User: A leucine on this winged helix-turn-helix domain-containing protein lies where the nanobody's CDR2 and CDR3 loops meet. How does the starting design sit around it?

Target: MANKTTQSNQILEYMRQGNSITPLEALNLFGCMRLGARIYDLSQAGHVIHREMVHDQRTGKKYASYRLLEASHA

Starting nanobody: EVQLLESGGGEVQPGGSLRLSCAASGFTFSDNVMSWYRQAPGKQREWVSTISSDGLIAYAESVKGRFTISRDNAKNTLYLQMSSLRAEDTAVYYCATILSSGTTLFEGDYDYWGQGTLVTVKP

Here is the predicted structure of the unmutated complex.
């Protein structure tokens, strides 16, 4: 099992690849049960993270999706 | 008083390009996160792109590779260069800013919004 620091680094690297991440993805990919807490830890470390609520129109459910702001690569 | 004024919208053919501008006043533009949002008729407002005060950027997946956000802090102006436009990009485009800082950026926390500029991509 990964500790909090390892999970935060895994999530950060995943977002650096251009991916957004949701709680379900964090659980499935990294065993992270508390994505919001890991996002908070990353933001406290100085990373700038966009959060939006995504609506599943079939069920009416909302879930968070997070994406890292990064330097331009051009 | 904080003011945001979008311009540059218009009609364009599919595959075309437009550059939107947002003139900002009433706050220290260089210190603040700036974002573009859009709203098509009958739909919820949708996030497009965000640029931080020091130039960090994120794009919605639907526009990545086609749109480029930039800012000119000397001119207090935010830009959105749009290319490879599609019918799905038709919307009123808004610029927005949040004056507070310190945490993740939430859609609902933006304090100030422009009145919008209409982009129409012909079918």
């Amino acid at each position: 099992m990964a500790n909090k620091t390892t999970q935060s680094n895994q999530i950060l690297e995943y977002m650096r690849q251009g991916n957004s991440i949701t709680p379900l993805e964090a659980l499935n990919l990294f065993g992270c049960m508390r994505l919001g807490a890991r996002i908070y830890d990353l933001s406290q470390a100085g990373h700038v993270i966009h959060r939006e609520m995504v609506h599943d129109q079939r069920t009416g459910k909302k879930y968070a999706s997070y994406r890292l702001l990064e330097a331009s690569h051009a | 008083e904080v003011q945001l004024l979008e311009s540059g919208g218009g009609e364009v053919q599919p595959g075309g390009s437009l550059r939107l501008s947002c003139a900002a006043s009433g706050f220290t533009f260089s210190d603040n996160v700036m974002s573009w949002y859009r709203q098509a008729p009958g739909k919820q407002r949708e996030w497009v792109s965000t640029i931080s005060s020091d130039g960090l950027i994120a794009y919605a997946e639907s526009v990545k590779g086609r749109f480029t956000i930039s800012r000119d802090n000397a001119k207090n102006t935010l830009y959105l260069q749009m290319s490879s436009l599609r019918a799905e990009d038709t919307a009123v485009y808004y610029c927005a800013t949040i004056l507070s800082s310190g945490t993740t950026l939430f859609e609902g926390d933006y304090d100030y919004w422009g009145q919008g500029t209409l982009v129409t991509v012909k079918p």

Reply: That is target Leu69, numbering each chain sequentially rather than by an antibody scheme. Binder Thr50, Leu56 and Ala58 in CDR2 and Leu105 in CDR3 surround it. From the framework, Trp47 rests against target His50, while Glu61 forms a salt bridge with target Arg67, which also lies near the like-charged binder Lys64. The structures and binding effects described here may be plausible, but all are computed, not measured.

User: What does the binder substitution p.Leu105Ala do?

Reply: It is predicted to weaken binding greatly. Leu105 touches target Val48 and Leu69 and forms backbone hydrogen bonds with target Ile49 and Arg51. With alanine, no reliable binding arrangement emerges, suggesting that leucine's reach helps anchor the loop.

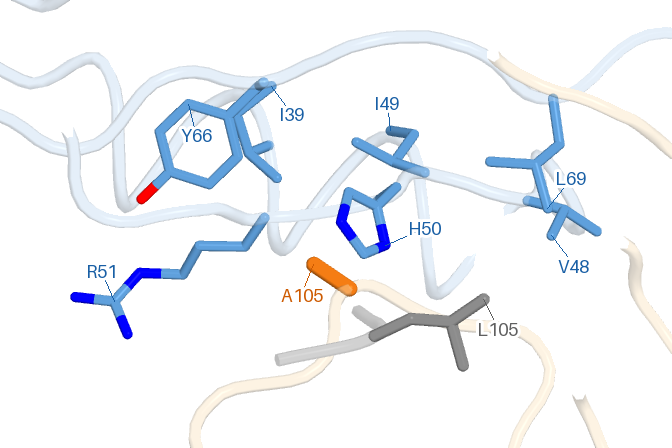
Binder p.Leu105Ala, with the old side chain gray, the new one orange, and target residues, including Val48 and Leu69, blue. Here and below, any dashes link polar atoms that lie close in one sampled model; the text goes by what most predictions agree on, which may be fewer bonds.

User: And p.Ser52Met, in CDR2?

Reply: This variant comes out far behind in the prediction. Ser52 only grazes target Leu69, and the methionine version cannot be placed with confidence. There may be too little room for a long side chain.

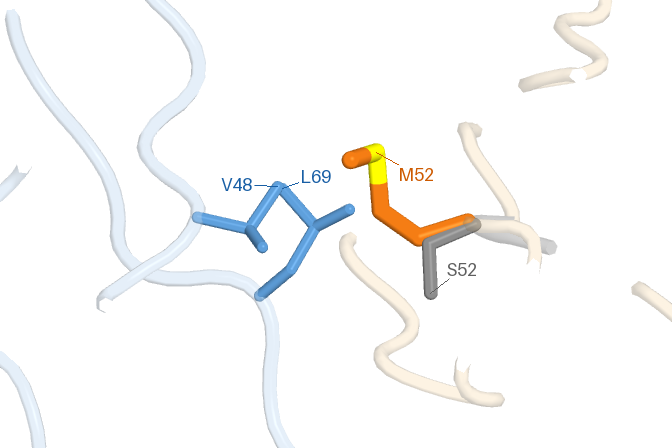
Binder p.Ser52Met, overlaid on the earlier pose beside target Val48 and Leu69.

User: What about p.Thr104Asp, in CDR3?

Reply: It is predicted to weaken binding sharply. Thr104 rests against target Ile49, whereas aspartate yields no dependable complex. A charge is probably costly beside this hydrophobic surface.

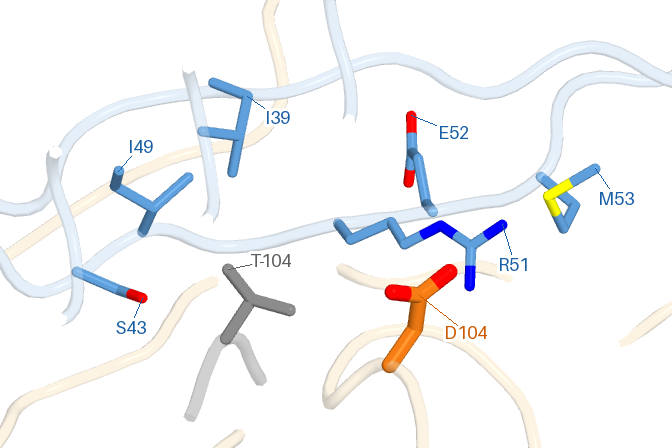
Binder p.Thr104Asp, overlaid on the earlier pose near target Ile39, Ser43, Ile49 and Arg51.

User: How does p.Leu56Tyr fare?

Reply: It falls far behind the starting design in the prediction. Leu56 nestles among target Val48, Leu69, Glu70 and Ala71. Tyrosine leaves the docking uncertain, perhaps because its flat ring cannot reproduce leucine's fit.

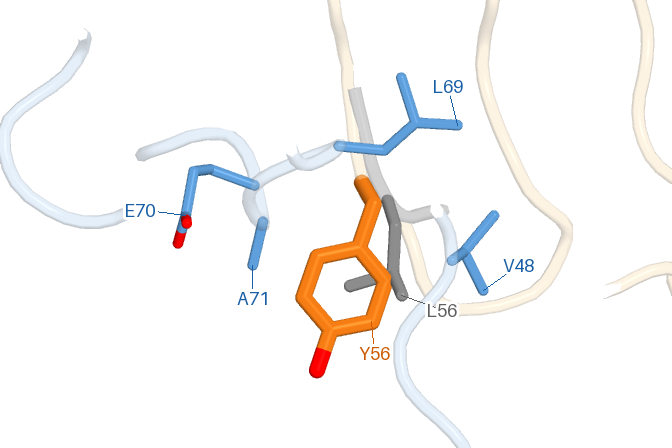
Binder p.Leu56Tyr with target Val48, Leu69, Glu70 and Ala71.

User: What happens with p.Thr104Ile?

Reply: It is predicted to strengthen binding, and this variant becomes the current lead. Where threonine touches target Ile49, isoleucine reaches Ile39, Ser43 and Arg51. Neighbouring binder Thr103 also gains contact with target Ser43 and Val48, including a hydrogen bond to the Ser43 backbone. The larger nonpolar side chain seems to settle the loop against the target's helix.

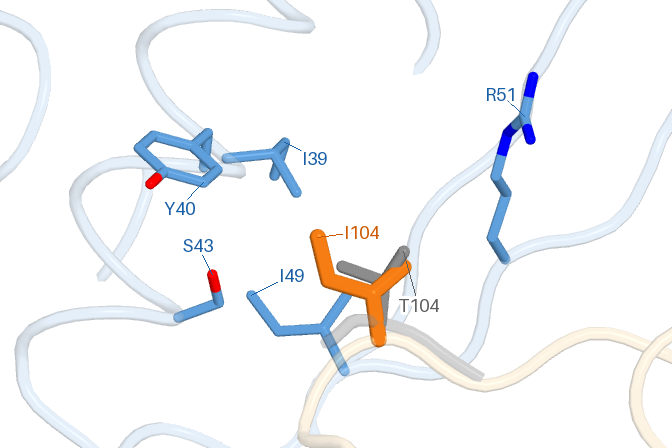
Binder p.Thr104Ile with target Ile39, Tyr40, Ser43, Ile49 and Arg51.

User: And p.Leu105Val?

Reply: The prediction puts it far behind the current lead. Valine keeps the backbone hydrogen bonds but touches target His50 instead of Val48 and Leu69. Binder Thr103 also loses target Val48, and binder Ile104 loses target Arg51. Backbone pairing apparently cannot make up for a shorter side chain.

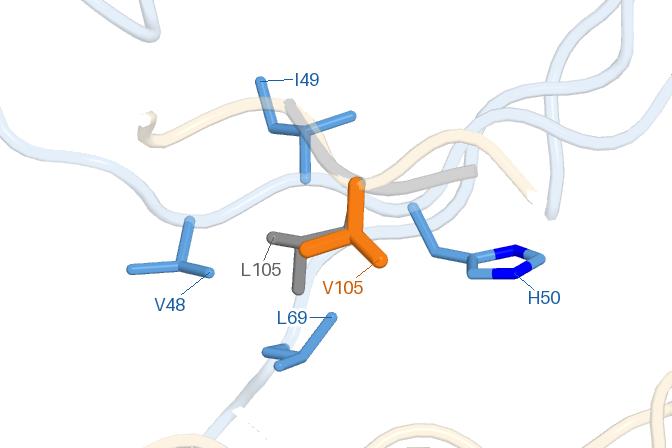
Binder p.Leu105Val with target Val48, Ile49, His50 and Leu69.

User: What does p.Thr103Lys do in CDR3?

Reply: It comes out ahead in the prediction and is carried forward. Lysine gives up the hydrogen bond to target Ser43, but still touches Ser43 and Val48, keeps a backbone pairing with Ile49, and adds Gly46 and His47. Its length probably lets it cover more of this target loop; no salt bridge appears.

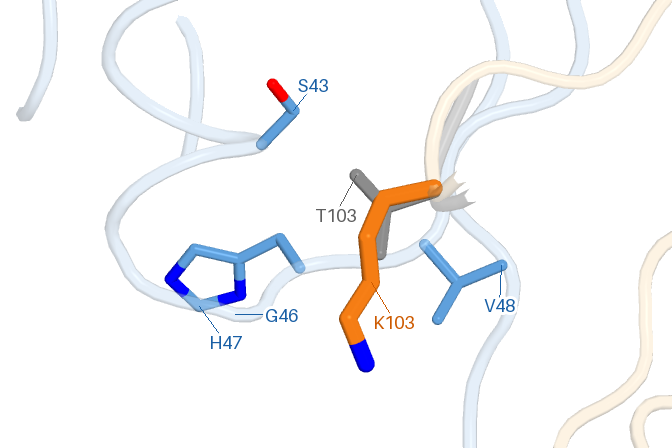
Binder p.Thr103Lys with target Ser43, Gly46, His47 and Val48.

User: How about p.Ile57Leu, in CDR2?

Reply: Predicted binding is essentially unchanged, so isoleucine stays. Both residues pair with target Glu70 backbone to backbone, a hydrogen bond that involves neither side chain.

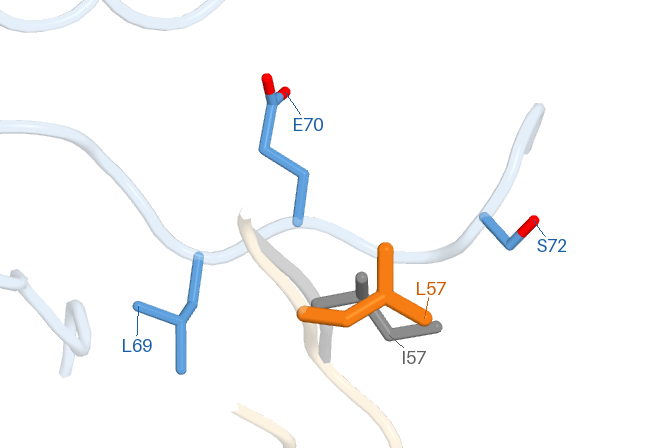
Binder p.Ile57Leu with target Leu69, Glu70 and Ser72.

User: And p.Ile57Glu?

Reply: That substitution is predicted to weaken binding. The backbone bond survives and glutamate adds contact with target Ser72, but binder Lys103 loses target Gly46. Placing a negative charge near target Glu70 may contribute.

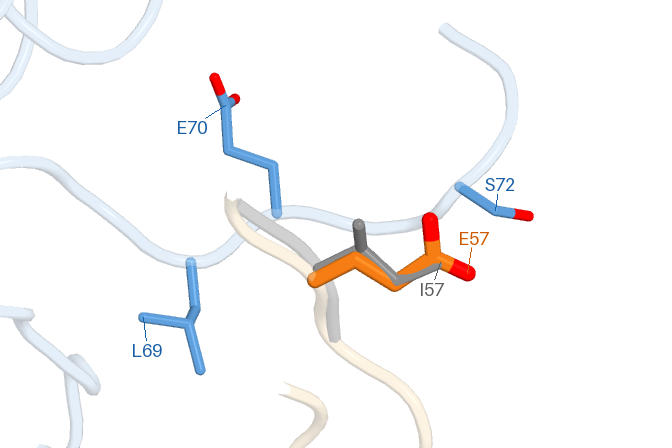
Binder p.Ile57Glu with target Leu69, Glu70 and Ser72.

User: What about p.Phe106Thr, in CDR3?

Reply: It is predicted to strengthen binding and joins the current lead. Phenylalanine lies against target Arg51, which threonine hardly reaches. The contacts do not explain the gain, though a smaller residue might let the loop sit more comfortably.

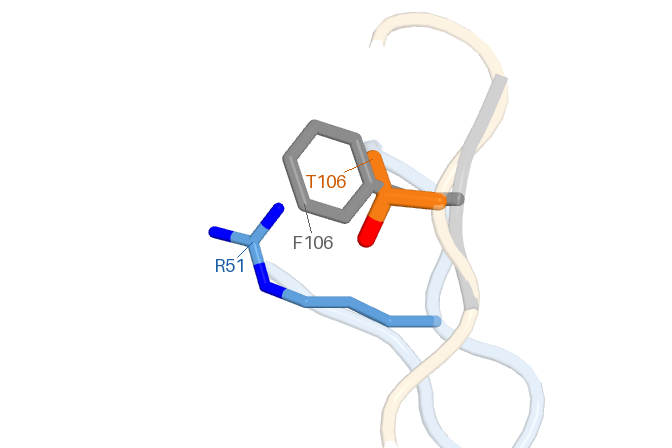
Binder p.Phe106Thr beside target Arg51.

User: How does p.Ala58Gly fare?

Reply: It comes out about level in the prediction, and alanine is retained. Ala58 touches target Arg67 and Leu69, while glycine only brushes Leu69, and binder Leu105 loses its contact with that leucine. Those losses seem to cost little here.

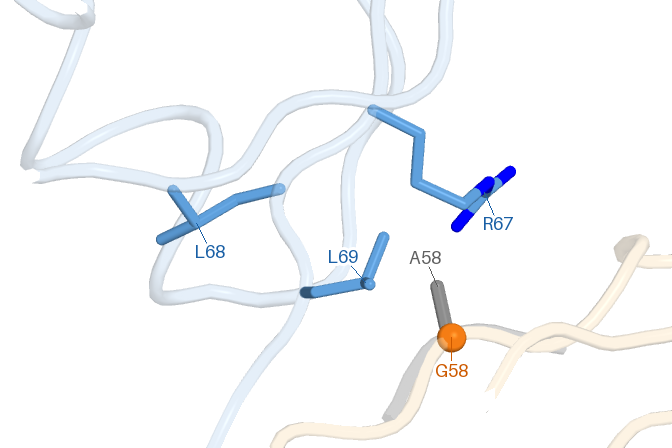
Binder p.Ala58Gly with target Arg67, Leu68 and Leu69.

User: What happens with p.Leu56Ile?

Reply: It is predicted to weaken binding greatly. Leucine's fit against target Val48 and Leu69 through Ala71 gives way to an unreliable placement. Isoleucine is the same size but branches closer to the backbone, so shape appears to matter beyond hydrophobicity.

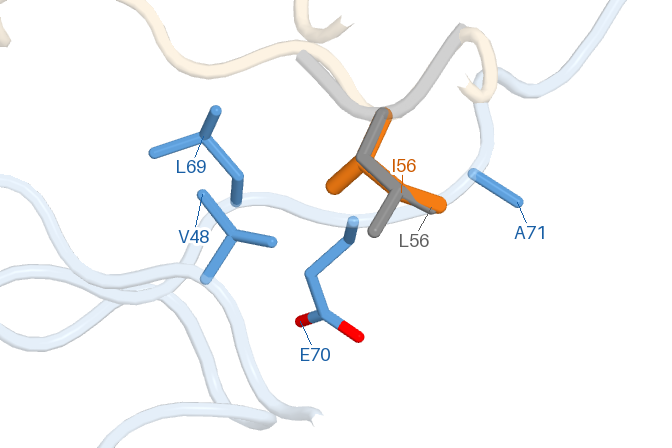
Binder p.Leu56Ile, overlaid on the earlier pose beside target Val48, Leu69, Glu70 and Ala71.

User: And p.Thr106Trp?

Reply: This variant comes out behind in the prediction. Tryptophan restores packing against target Arg51, but binder Lys103 loses target His47 and binder Leu105 loses target Leu69. A bulky ring here may disturb the rest of the loop.

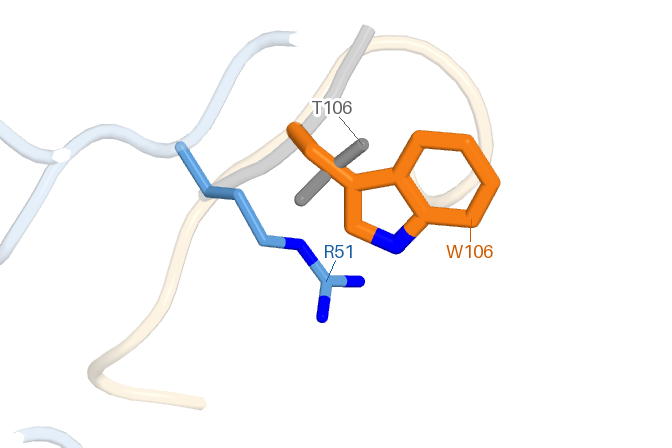
Binder p.Thr106Trp beside target Arg51.

User: What does p.Leu56Phe do?

Reply: It lands far behind in the prediction. Phenylalanine keeps target Leu69, Glu70 and Ala71 but misses Val48. Binder Leu105 and Thr106 gain hydrogen bonds to target His50 and Arg51, respectively, yet Lys103 loses target Gly46 and His47, and Leu105 loses target Leu69. A poor fit in CDR2 seems to spread to CDR3.

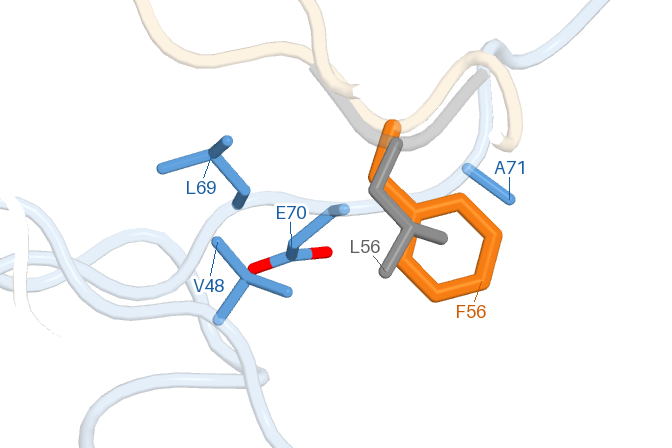
Binder p.Leu56Phe with target Val48, Leu69, Glu70 and Ala71.

User: How does p.Ile57Leu fare now that the binder carries Thr106?

Reply: It again comes out about even in the prediction and is not kept. The backbone bond to target Glu70 persists, and a new contact with target Ser72 brings no clear benefit.

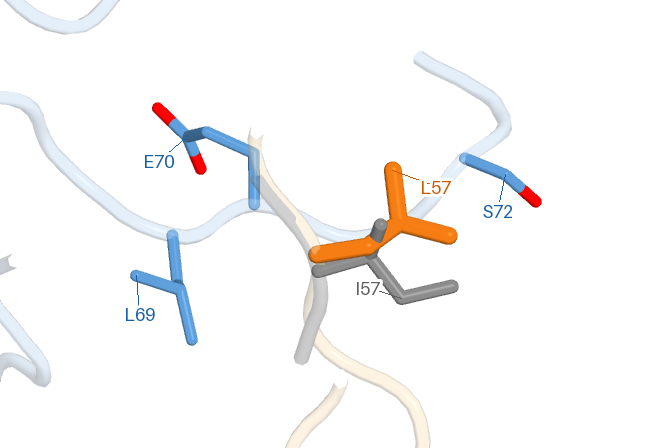
Binder p.Ile57Leu beside target Leu69, Glu70 and Ser72.

User: And p.Lys103Arg?

Reply: Predicted binding scarcely changes, so lysine stays. Arginine keeps target Ser43, Gly46 and the Ile49 backbone pairing, while trading contacts with His47 and Val48 for a hydrogen bond to the Gly46 backbone. The changes may offset each other.

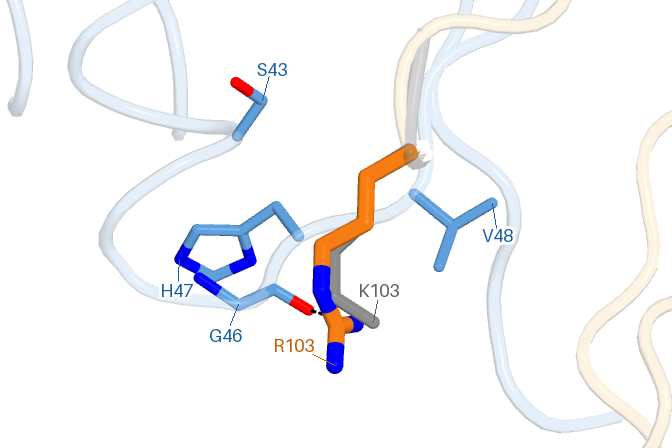
Binder p.Lys103Arg with target Ser43, Gly46, His47 and Val48.

User: Which design is best overall, and what does this target want?

Reply: The current lead, carrying p.Thr103Lys, p.Thr104Ile and p.Phe106Thr, comes out far ahead of the start in the prediction, with a confidently modelled interface.

Its sequence is: EVQLLESGGGEVQPGGSLRLSCAASGFTFSDNVMSWYRQAPGKQREWVSTISSDGLIAYAESVKGRFTISRDNAKNTLYLQMSSLRAEDTAVYYCATILSSGKILTEGDYDYWGQGTLVTVKP

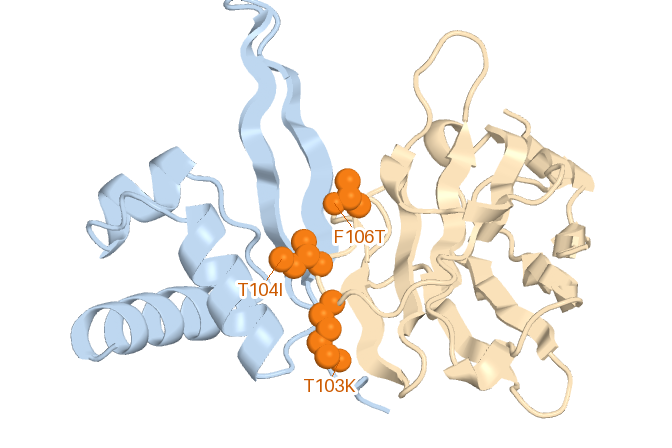
The final complex, with the target pale blue, the binder pale orange and the substituted side chains as orange spheres.

The predictions favor leucine at binder positions 56 and 105, both meeting target Val48 and Leu69. Around them, the backbones of binder residues 103 and 105 pair with the target strand at Ile49 and Arg51, and that of residue 57 with target Glu70. They also favor nonpolar isoleucine at 104 against the helix, a long side chain such as lysine or arginine at 103, and small threonine at 106. Position 57 accepts isoleucine or leucine, and 58 alanine or glycine.

The predictions argue against shortening binder Leu105, replacing Leu56 with isoleucine or an aromatic residue, and placing methionine at 52, acidic residues at 57 or 104, or large rings at 106.